User: Here is a nanobody and its target, a RelE/ParE family toxin from Rhodobacterales.

Target: MKLHLKPRARADLLAIRAWGEDTWGPQRSREFLEGLIEAIERLLEFPHLGRARPAFFPGLRSIRYRGYVIFYIPEADRIEVIAVLHERRNQAALDFASRVEES

Starting design: QVQLQESGGGLVQAGGSLRLSCTVSGRTSSVYGMGWFRQAAGKGREFVAAMRLSDDKTYHTDSVKGRFTISKDSAKNTMYLQMNSLKPEDTAVYYCAHDLLGVDLYSADGYDNWGQGTQVTVSS

This is the structural model for those sequences.
């Protein structure tokens, strides 16, 4: 089982890192990002840990980590991370289908 | 910005050993993962080994398990690839790369910067 970040999910994580560095400084931002990544990696052991989110996209699931929602799709051989959004963001406005179609 | 420099390549007989080094400079506090890839003539880059720097977890492609060992020396900002029991099929240019996230370390697409490469040639 492997972990794959869709291009915009990778961009989400990099933006969270940059925001954290600007807001809290490098050390706390690193600690936060490491915890967020560890939460994502738990999905390799427990692919169906998250809540089903079919209203957003068929097969989409989500987990939360400290104010963020991680959207993913478990596949046979990998976990596809689709988005990482702050929980206060309007998630229904996101184009999940477009993100899923990215390589 | 992070700068990467590989060294330690060369010509070696089959069954021999080499140790590659990847020295990291610049904003080293932003490096979360480091990896080694290789590219044989006429082929694409393939994953060899990687290390996540937060917990020192290591990853190896199946063809090098038990023969190659990845390690680091944090005081020197250097990552190493110890290559033992070398075979002619290990002949390639070896690249080190760094990743800002420490996630998806198997894929070349997940890495942000690359070194210039060091040639490893294994003669039969």
């Amino acid at each position: 089982m492997k972990l794959h970040l869709k291009p915009r999910a990778r961009a989400d994580l990099l933006a969270i890192r940059a925001w954290g560095e600007d807001t809290w400084g490098p050390q706390r931002s690193r600690e936060f990002l490491e915890g967020l990544i560890e939460a994502i990696e738990r999905l390799l052991e427990f692919p169906h840990l998250g809540r089903a989110r079919p209203a957003f996209f068929p097969g989409l699931r989500s987990i939360r980590y400290r104010g963020y929602v991680i959207f993913y799709i478990p596949e046979a051989d990998r976990i596809e991370v689709i988005a990482v959004l702050h929980e206060r963001r309007n998630q229904a406005a996101l184009d999940f289908a477009s993100r899923v179609e990215e390589s | 910005q992070v700068q990467l420099q590989e060294s330690g390549g060369g010509l070696v007989q089959a069954g021999g050993s080499l140790r590659l080094s990847c020295t990291v400079s610049g904003r080293t506090s932003s490096v979360y993962g480091m990896g080694w890839f290789r590219q044989a003539a006429g082929k694409g880059r393939e994953f060899v080994a990687a290390m996540r720097l937060s917990d020192d977890k290591t990853y190896h492609t199946d063809s090098v398990k038990g023969r190659f060992t990845i390690s680091k020396d944090s005081a020197k900002n250097t990552m190493y690839l110890q290559m033992n029991s070398l075979k002619p099929e290990d002949t390639a240019v070896y690249y080190c790369a760094h990743d800002l996230l420490g996630v998806d370390l198997y894929s070349a697409d997940g890495y942000d910067n690359w070194g210039q490469g060091t040639q490893v040639t294994v003669s039969s």

How does the binder sit?

Model: Numbering sequentially along each chain, CDR3 lays L100, L101 and V103 on the target's hydrophobic L3, L5, L13, L14 and I37, while D99 and D112 pair with target R10. In CDR1, Y32 rests against target R17, R30 and L33. In CDR2, R52 pairs with target E41. However plausible, the structures and binding effects here are all computed, not measured.

User: Binder V103 touches target L3, L5 and I37. Is V103Y predicted to bind less well than the starting design?

Model: Yes, less well. No reliable pose emerges, perhaps because tyrosine is too bulky for this hydrophobic spot.

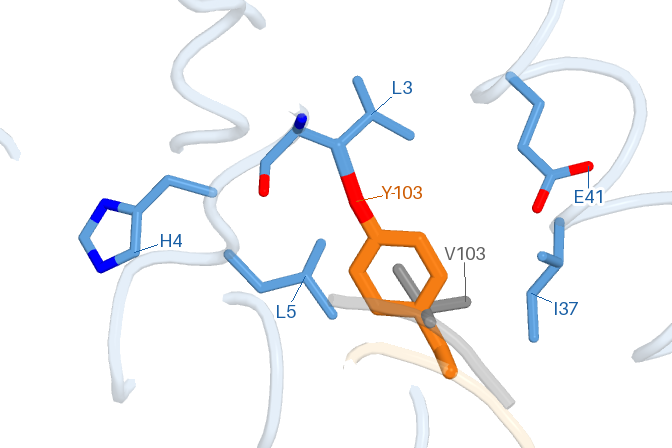
V103Y near target L3, L5 and I37, with the old side chain gray, the new one orange and target residues blue. Each close-up shows one of several predicted models, with close polar atoms joined by dashes; the text follows the consensus of the predictions, so the two can differ.

User: D99 forms a salt bridge with target R10, and L101 contacts R10, L13 and L14. Following D99N and L101V, how does predicted binding compare?

Model: It is comparable, so the parent sequence, the best design so far, stays. N99 only grazes R10 and the shorter V101 loses it, while binder D104 gains target H4. Opposing effects could be cancelling.

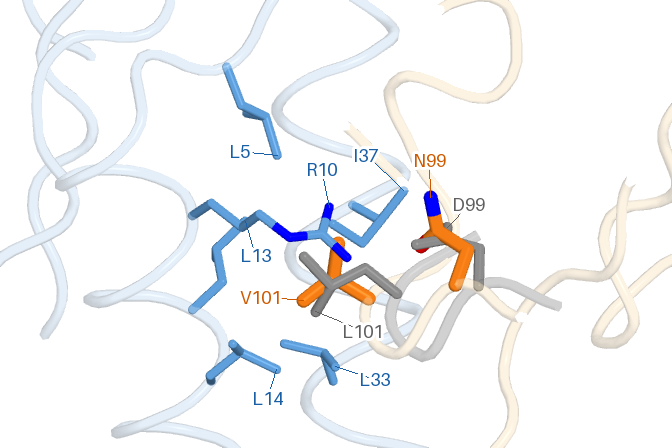
D99N and L101V with target R10, L13 and L14.

User: With that leucine still against target R10, L13 and L14, how does L101Y look for binding?

Model: Poor; predicted binding deteriorates, and the pose becomes uncertain. A rigid ring may not fit where leucine does.

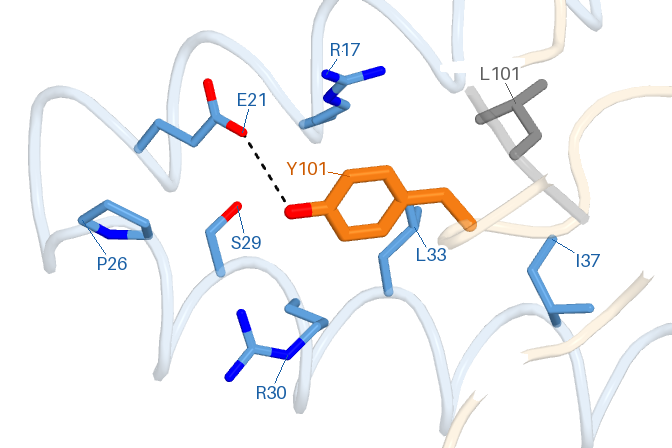
L101Y with target R17, R30, L33 and I37.

User: S30's backbone hydrogen-bonds to target R17, and V103 meets L3, L5 and I37. Do S30F and V103F together weaken or strengthen the modelled association?

Model: They weaken it, leaving no dependable pose. Either could be responsible, though a ring at 103 echoes the tyrosine result.

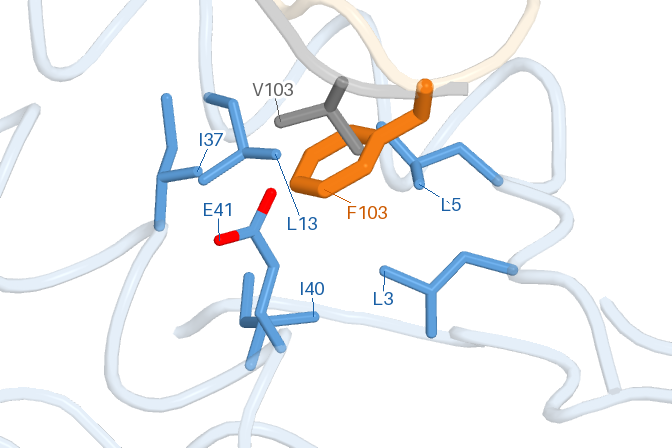
V103F with target L3, L5, I37 and I40.

User: D104 only brushes target L3, H4 and L5. How would binding shift with D104T?

Model: It is predicted to strengthen greatly, and this becomes the parent sequence. T104 settles against L3, and binder Y106 hydrogen-bonds to L3's backbone, although V103 loses L3 and L5. A neutral, methyl-bearing side chain probably suits this strand better than a carboxylate.

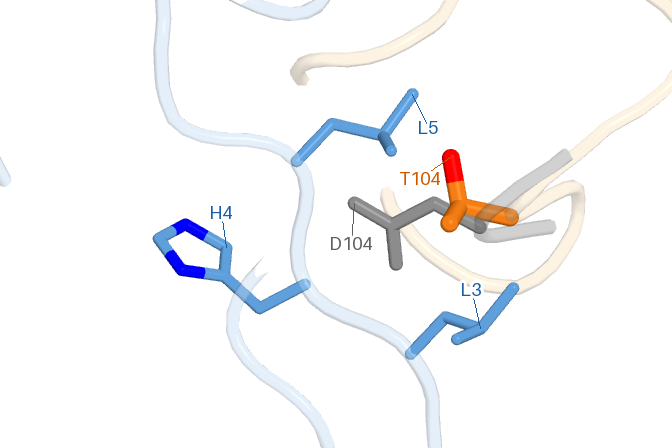
D104T beside target L3, H4 and L5.

User: Y32 lies against target R17, R30 and L33, and G102 skims I37. Is a design with Y32P and G102P predicted to bind more strongly?

Model: No, it appears to bind far more weakly, with no trustworthy pose. Losing the ring could hurt, as could forcing proline's restricted backbone on either loop.

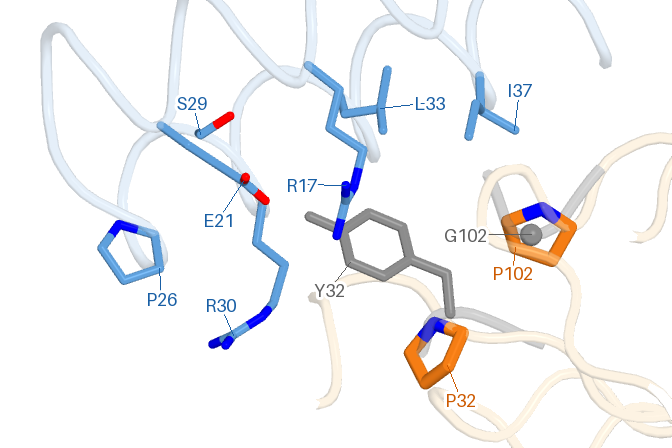
Y32P and G102P with target R17, R30, L33 and I37.

User: S54 contacts target E34, and G110's backbone hydrogen-bonds to R10. With S54V and G110E, is binding expected to fall below the parent sequence's?

Model: Yes, it falls. Yet V54 adds target R30, E110 adds a salt bridge to R10, and V103 regains L5, while L101 loses a contact with L33. These contacts don't readily explain the decline.

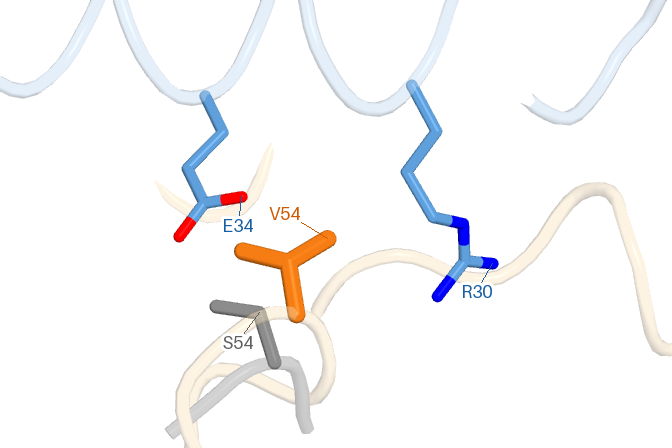
S54V beside target R30 and E34.

User: Neither V31 nor A108 touches the target consistently. Following V31P and A108P, how does the binder compare?

Model: It is predicted to bind better, and both mutations carry forward. P31 just reaches target R17 and P108 stays clear. Either proline might stiffen its loop in a useful shape.

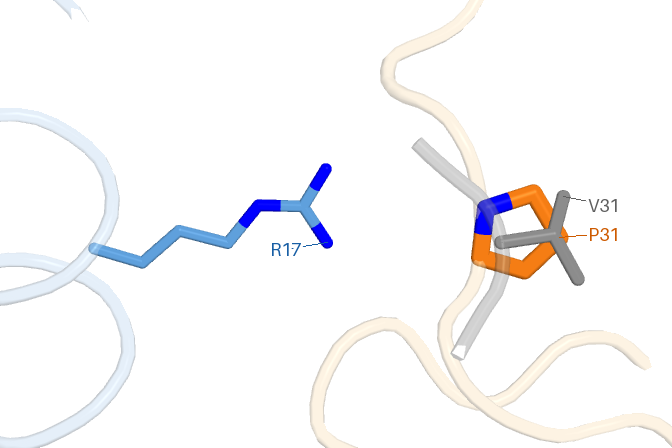
V31P near target R17.

User: Y32 covers target R17, R30 and L33, and R52 pairs with E41. How do Y32N and R52L look together?

Model: Very poor; predicted binding drops sharply, and the binder cannot be placed reliably. An aromatic surface and a charge pair go at once, so their costs can't be separated.

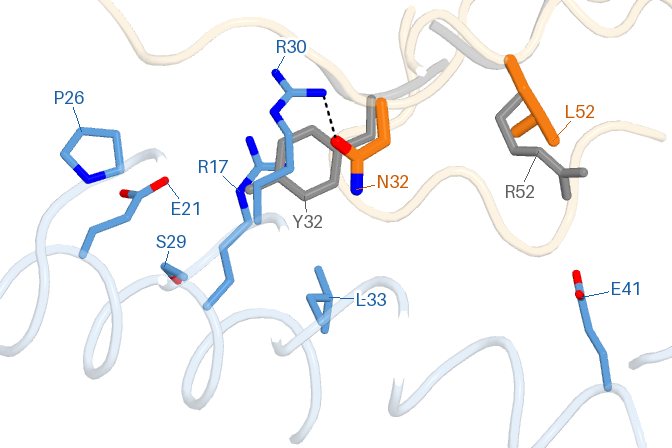
Y32N and R52L with target R17, R30, L33 and E41.

User: S54 now only grazes target R30 and E34, and S107 has no lasting contact. Do S54Q and S107D weaken or strengthen the association?

Model: They strengthen it in the model, and both join the parent sequence. Q54 lies against R30 and E34, while D107 brushes target H4. A longer polar side chain plausibly suits that charged pair, though D107 may contribute.

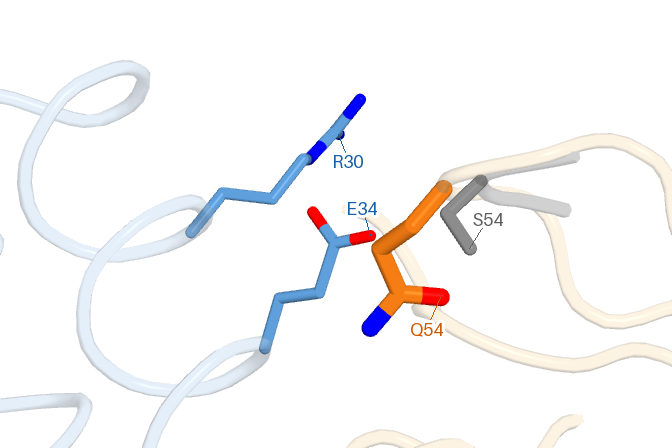
S54Q beside target R30 and E34.

User: P31 skims target R17, and L101 contacts R10, L13 and L14. How would binding shift with P31F and L101V?

Model: It is expected to weaken greatly. F31 still only skims R17, and V101 again loses R10. The earlier design with L101V holds level, which casts suspicion on losing the proline, but D99N may have masked a cost there.

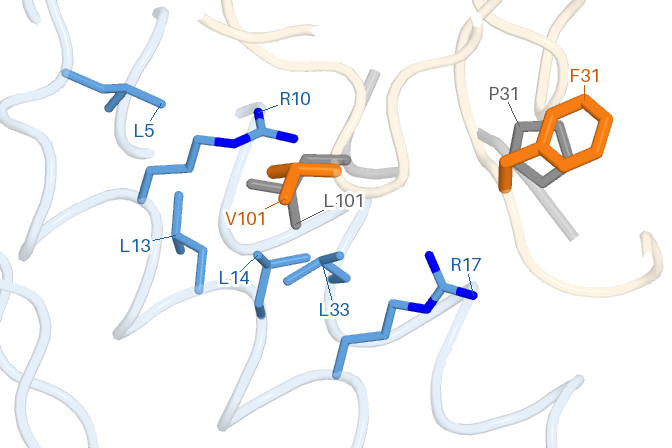
P31F and L101V with target R10, L13, L14 and R17.

User: Y32 touches target R17, R30 and L33, and V103 now just I37. Are Y32Q and V103I predicted to give stronger binding?

Model: No, it appears weaker. I103 adds target L3, L5 and I40, and L100 and L101 gain contacts, but Q32 keeps only R30. The lost ring may outweigh those gains, or isoleucine may crowd its site.

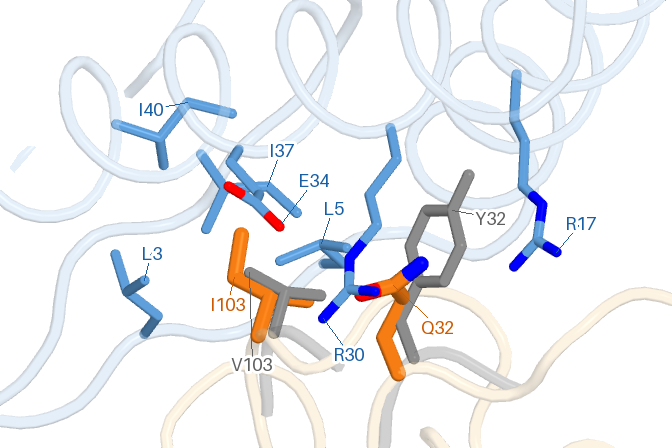
Y32Q and V103I with target L3, L5, R30, I37 and I40.

User: G33 makes no regular target contact. Is G33A predicted to bind less well than the parent sequence?

Model: No, about as well, and it isn't kept. Alanine also stays off the target, so the added methyl seems to matter little.

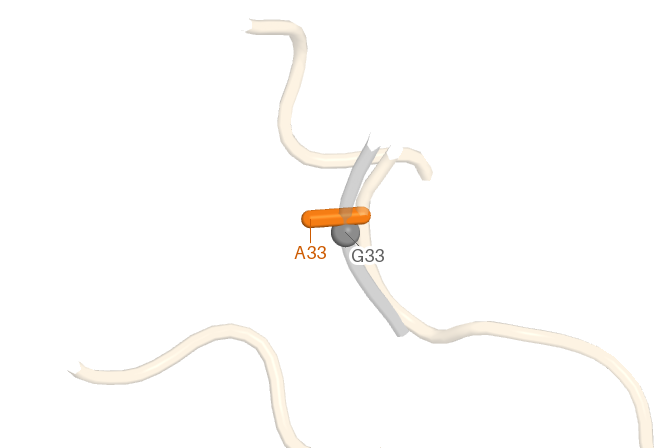
G33A, with no target residue close enough to draw.

User: L100 touches target L14 and hydrogen-bonds to R17 through its backbone, and V103 meets I37. Following L100Y and V103D, how does binding compare?

Model: It is predicted to be much worse, with no credible pose. A charge beside hydrophobic I37 is probably costly, and the tyrosine may also fit badly.

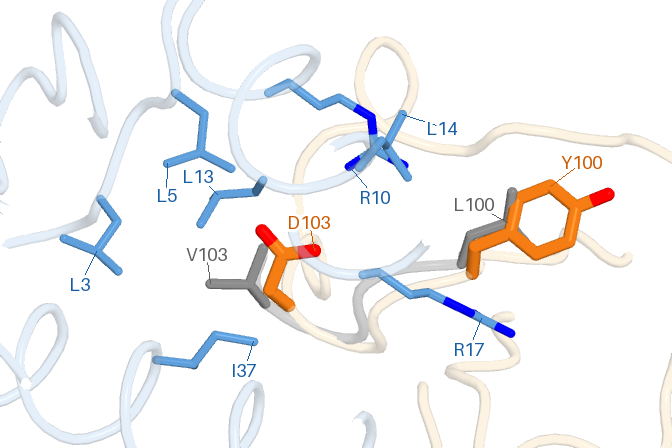
L100Y and V103D laid onto the earlier design's pose, with target L14, R17 and I37.

User: P31 makes only glancing contact with target R17. How does P31E look?

Model: Very poor; computed binding deteriorates greatly. E31 lies against target R30 instead. Since this mutation comes alone, it supports the idea that proline shapes CDR1, though the new charge could also matter.

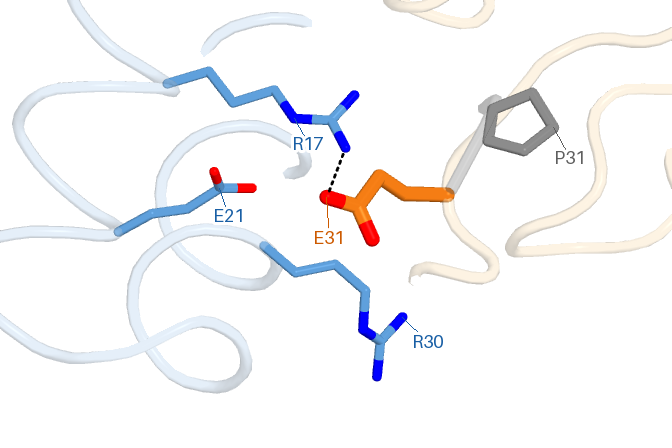
P31E with target R17, E21 and R30, the old binder laid onto the new pose.

User: D99 still has its salt bridge to target R10. Does D99N alone weaken or strengthen the association?

Model: It is predicted to strengthen it, giving a new parent sequence. N99 scarcely reaches R10, so contacts don't explain the gain. Binder D112 already pairs with that arginine, and a second acid may cost more to shield from water than it returns.

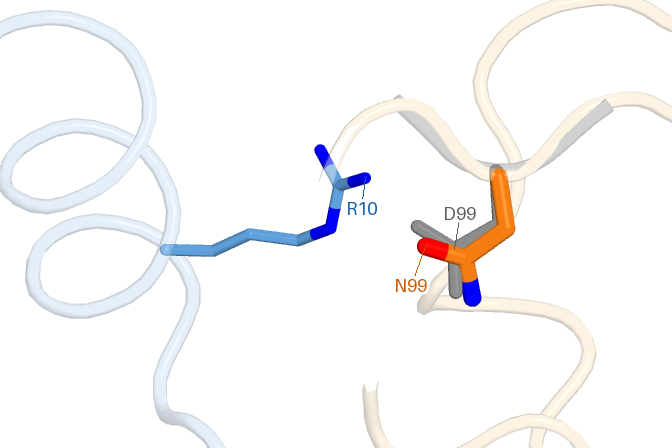
D99N beside target R10.

User: T104 rests on target L3. How would binding shift with T104D?

Model: The prediction is that it would weaken. D104 hardly meets L3, and binder Y106 loses both target K2 and its hydrogen bond to L3's backbone. This mirrors D104T, suggesting that threonine helps seat Y106.

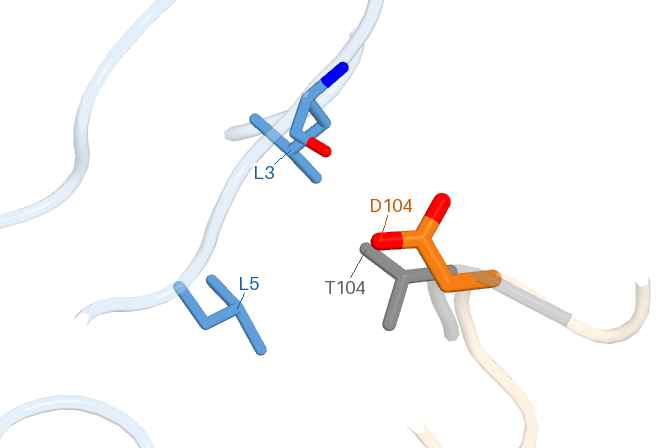
T104D near target L3 and L5.

User: Binder S29 now just brushes target R17, and L101 contacts R10, L13 and L14. Is a design with S29M and L101T predicted to bind more strongly?

Model: No, far more weakly. M29 leans on R17 and Y32 gains a hydrogen bond to it, but T101 keeps only L14. Lost hydrophobic contact is the likely cause, though S29M isn't tested separately.

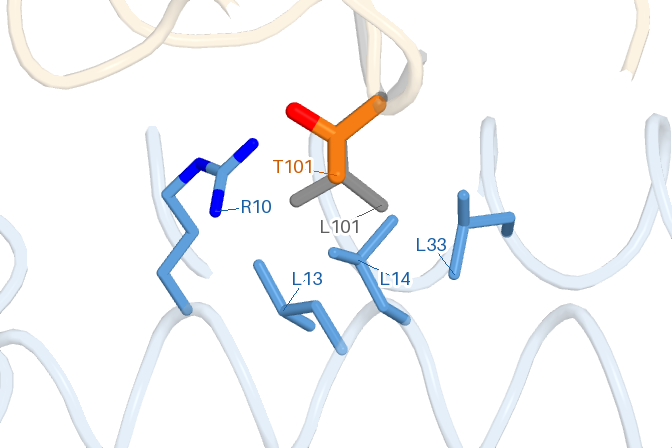
L101T with target R10, L13, L14 and L33.

User: Which design is best overall?

Model: The one carrying V31P, S54Q, D99N, D104T, S107D and A108P. It has a confidently modelled interface and is predicted to bind far better than the start.

Final design: QVQLQESGGGLVQAGGSLRLSCTVSGRTSSPYGMGWFRQAAGKGREFVAAMRLQDDKTYHTDSVKGRFTISKDSAKNTMYLQMNSLKPEDTAVYYCAHNLLGVTLYDPDGYDNWGQGTQVTVSS

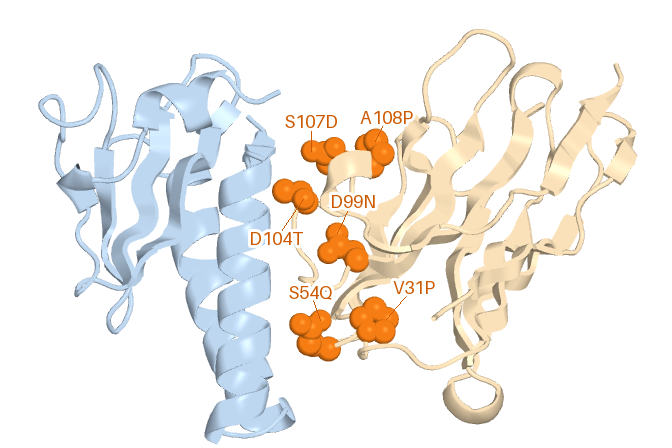
The final complex, with the target pale blue, the binder pale orange and side chains changed from the start as orange spheres.

User: What does this target want from a binder?

Model: The predictions favor aliphatic side chains on its hydrophobic patch: binder L100 and L101 against target L13 and L14, and a compact V103 against I37. Along the target's first strand, they favor a neutral T104 against L3, with Y106 bonding to L3's backbone.

Around the target's arginines, the favored design has Y32 across R17, R30 and L33, a proline before it, and a polar Q54 reaching R30 and E34. The backbones of binder S30 and L100 hold R17, while G110's backbone and the acidic D112 hold R10, with 99 better left neutral.

The predictions disfavor tyrosine at 101 or 103, and acids at 31 or 104. Every design replacing Y32 also fares worse, though always alongside another mutation. Extra contacts or salt bridges alone don't ensure better predicted binding.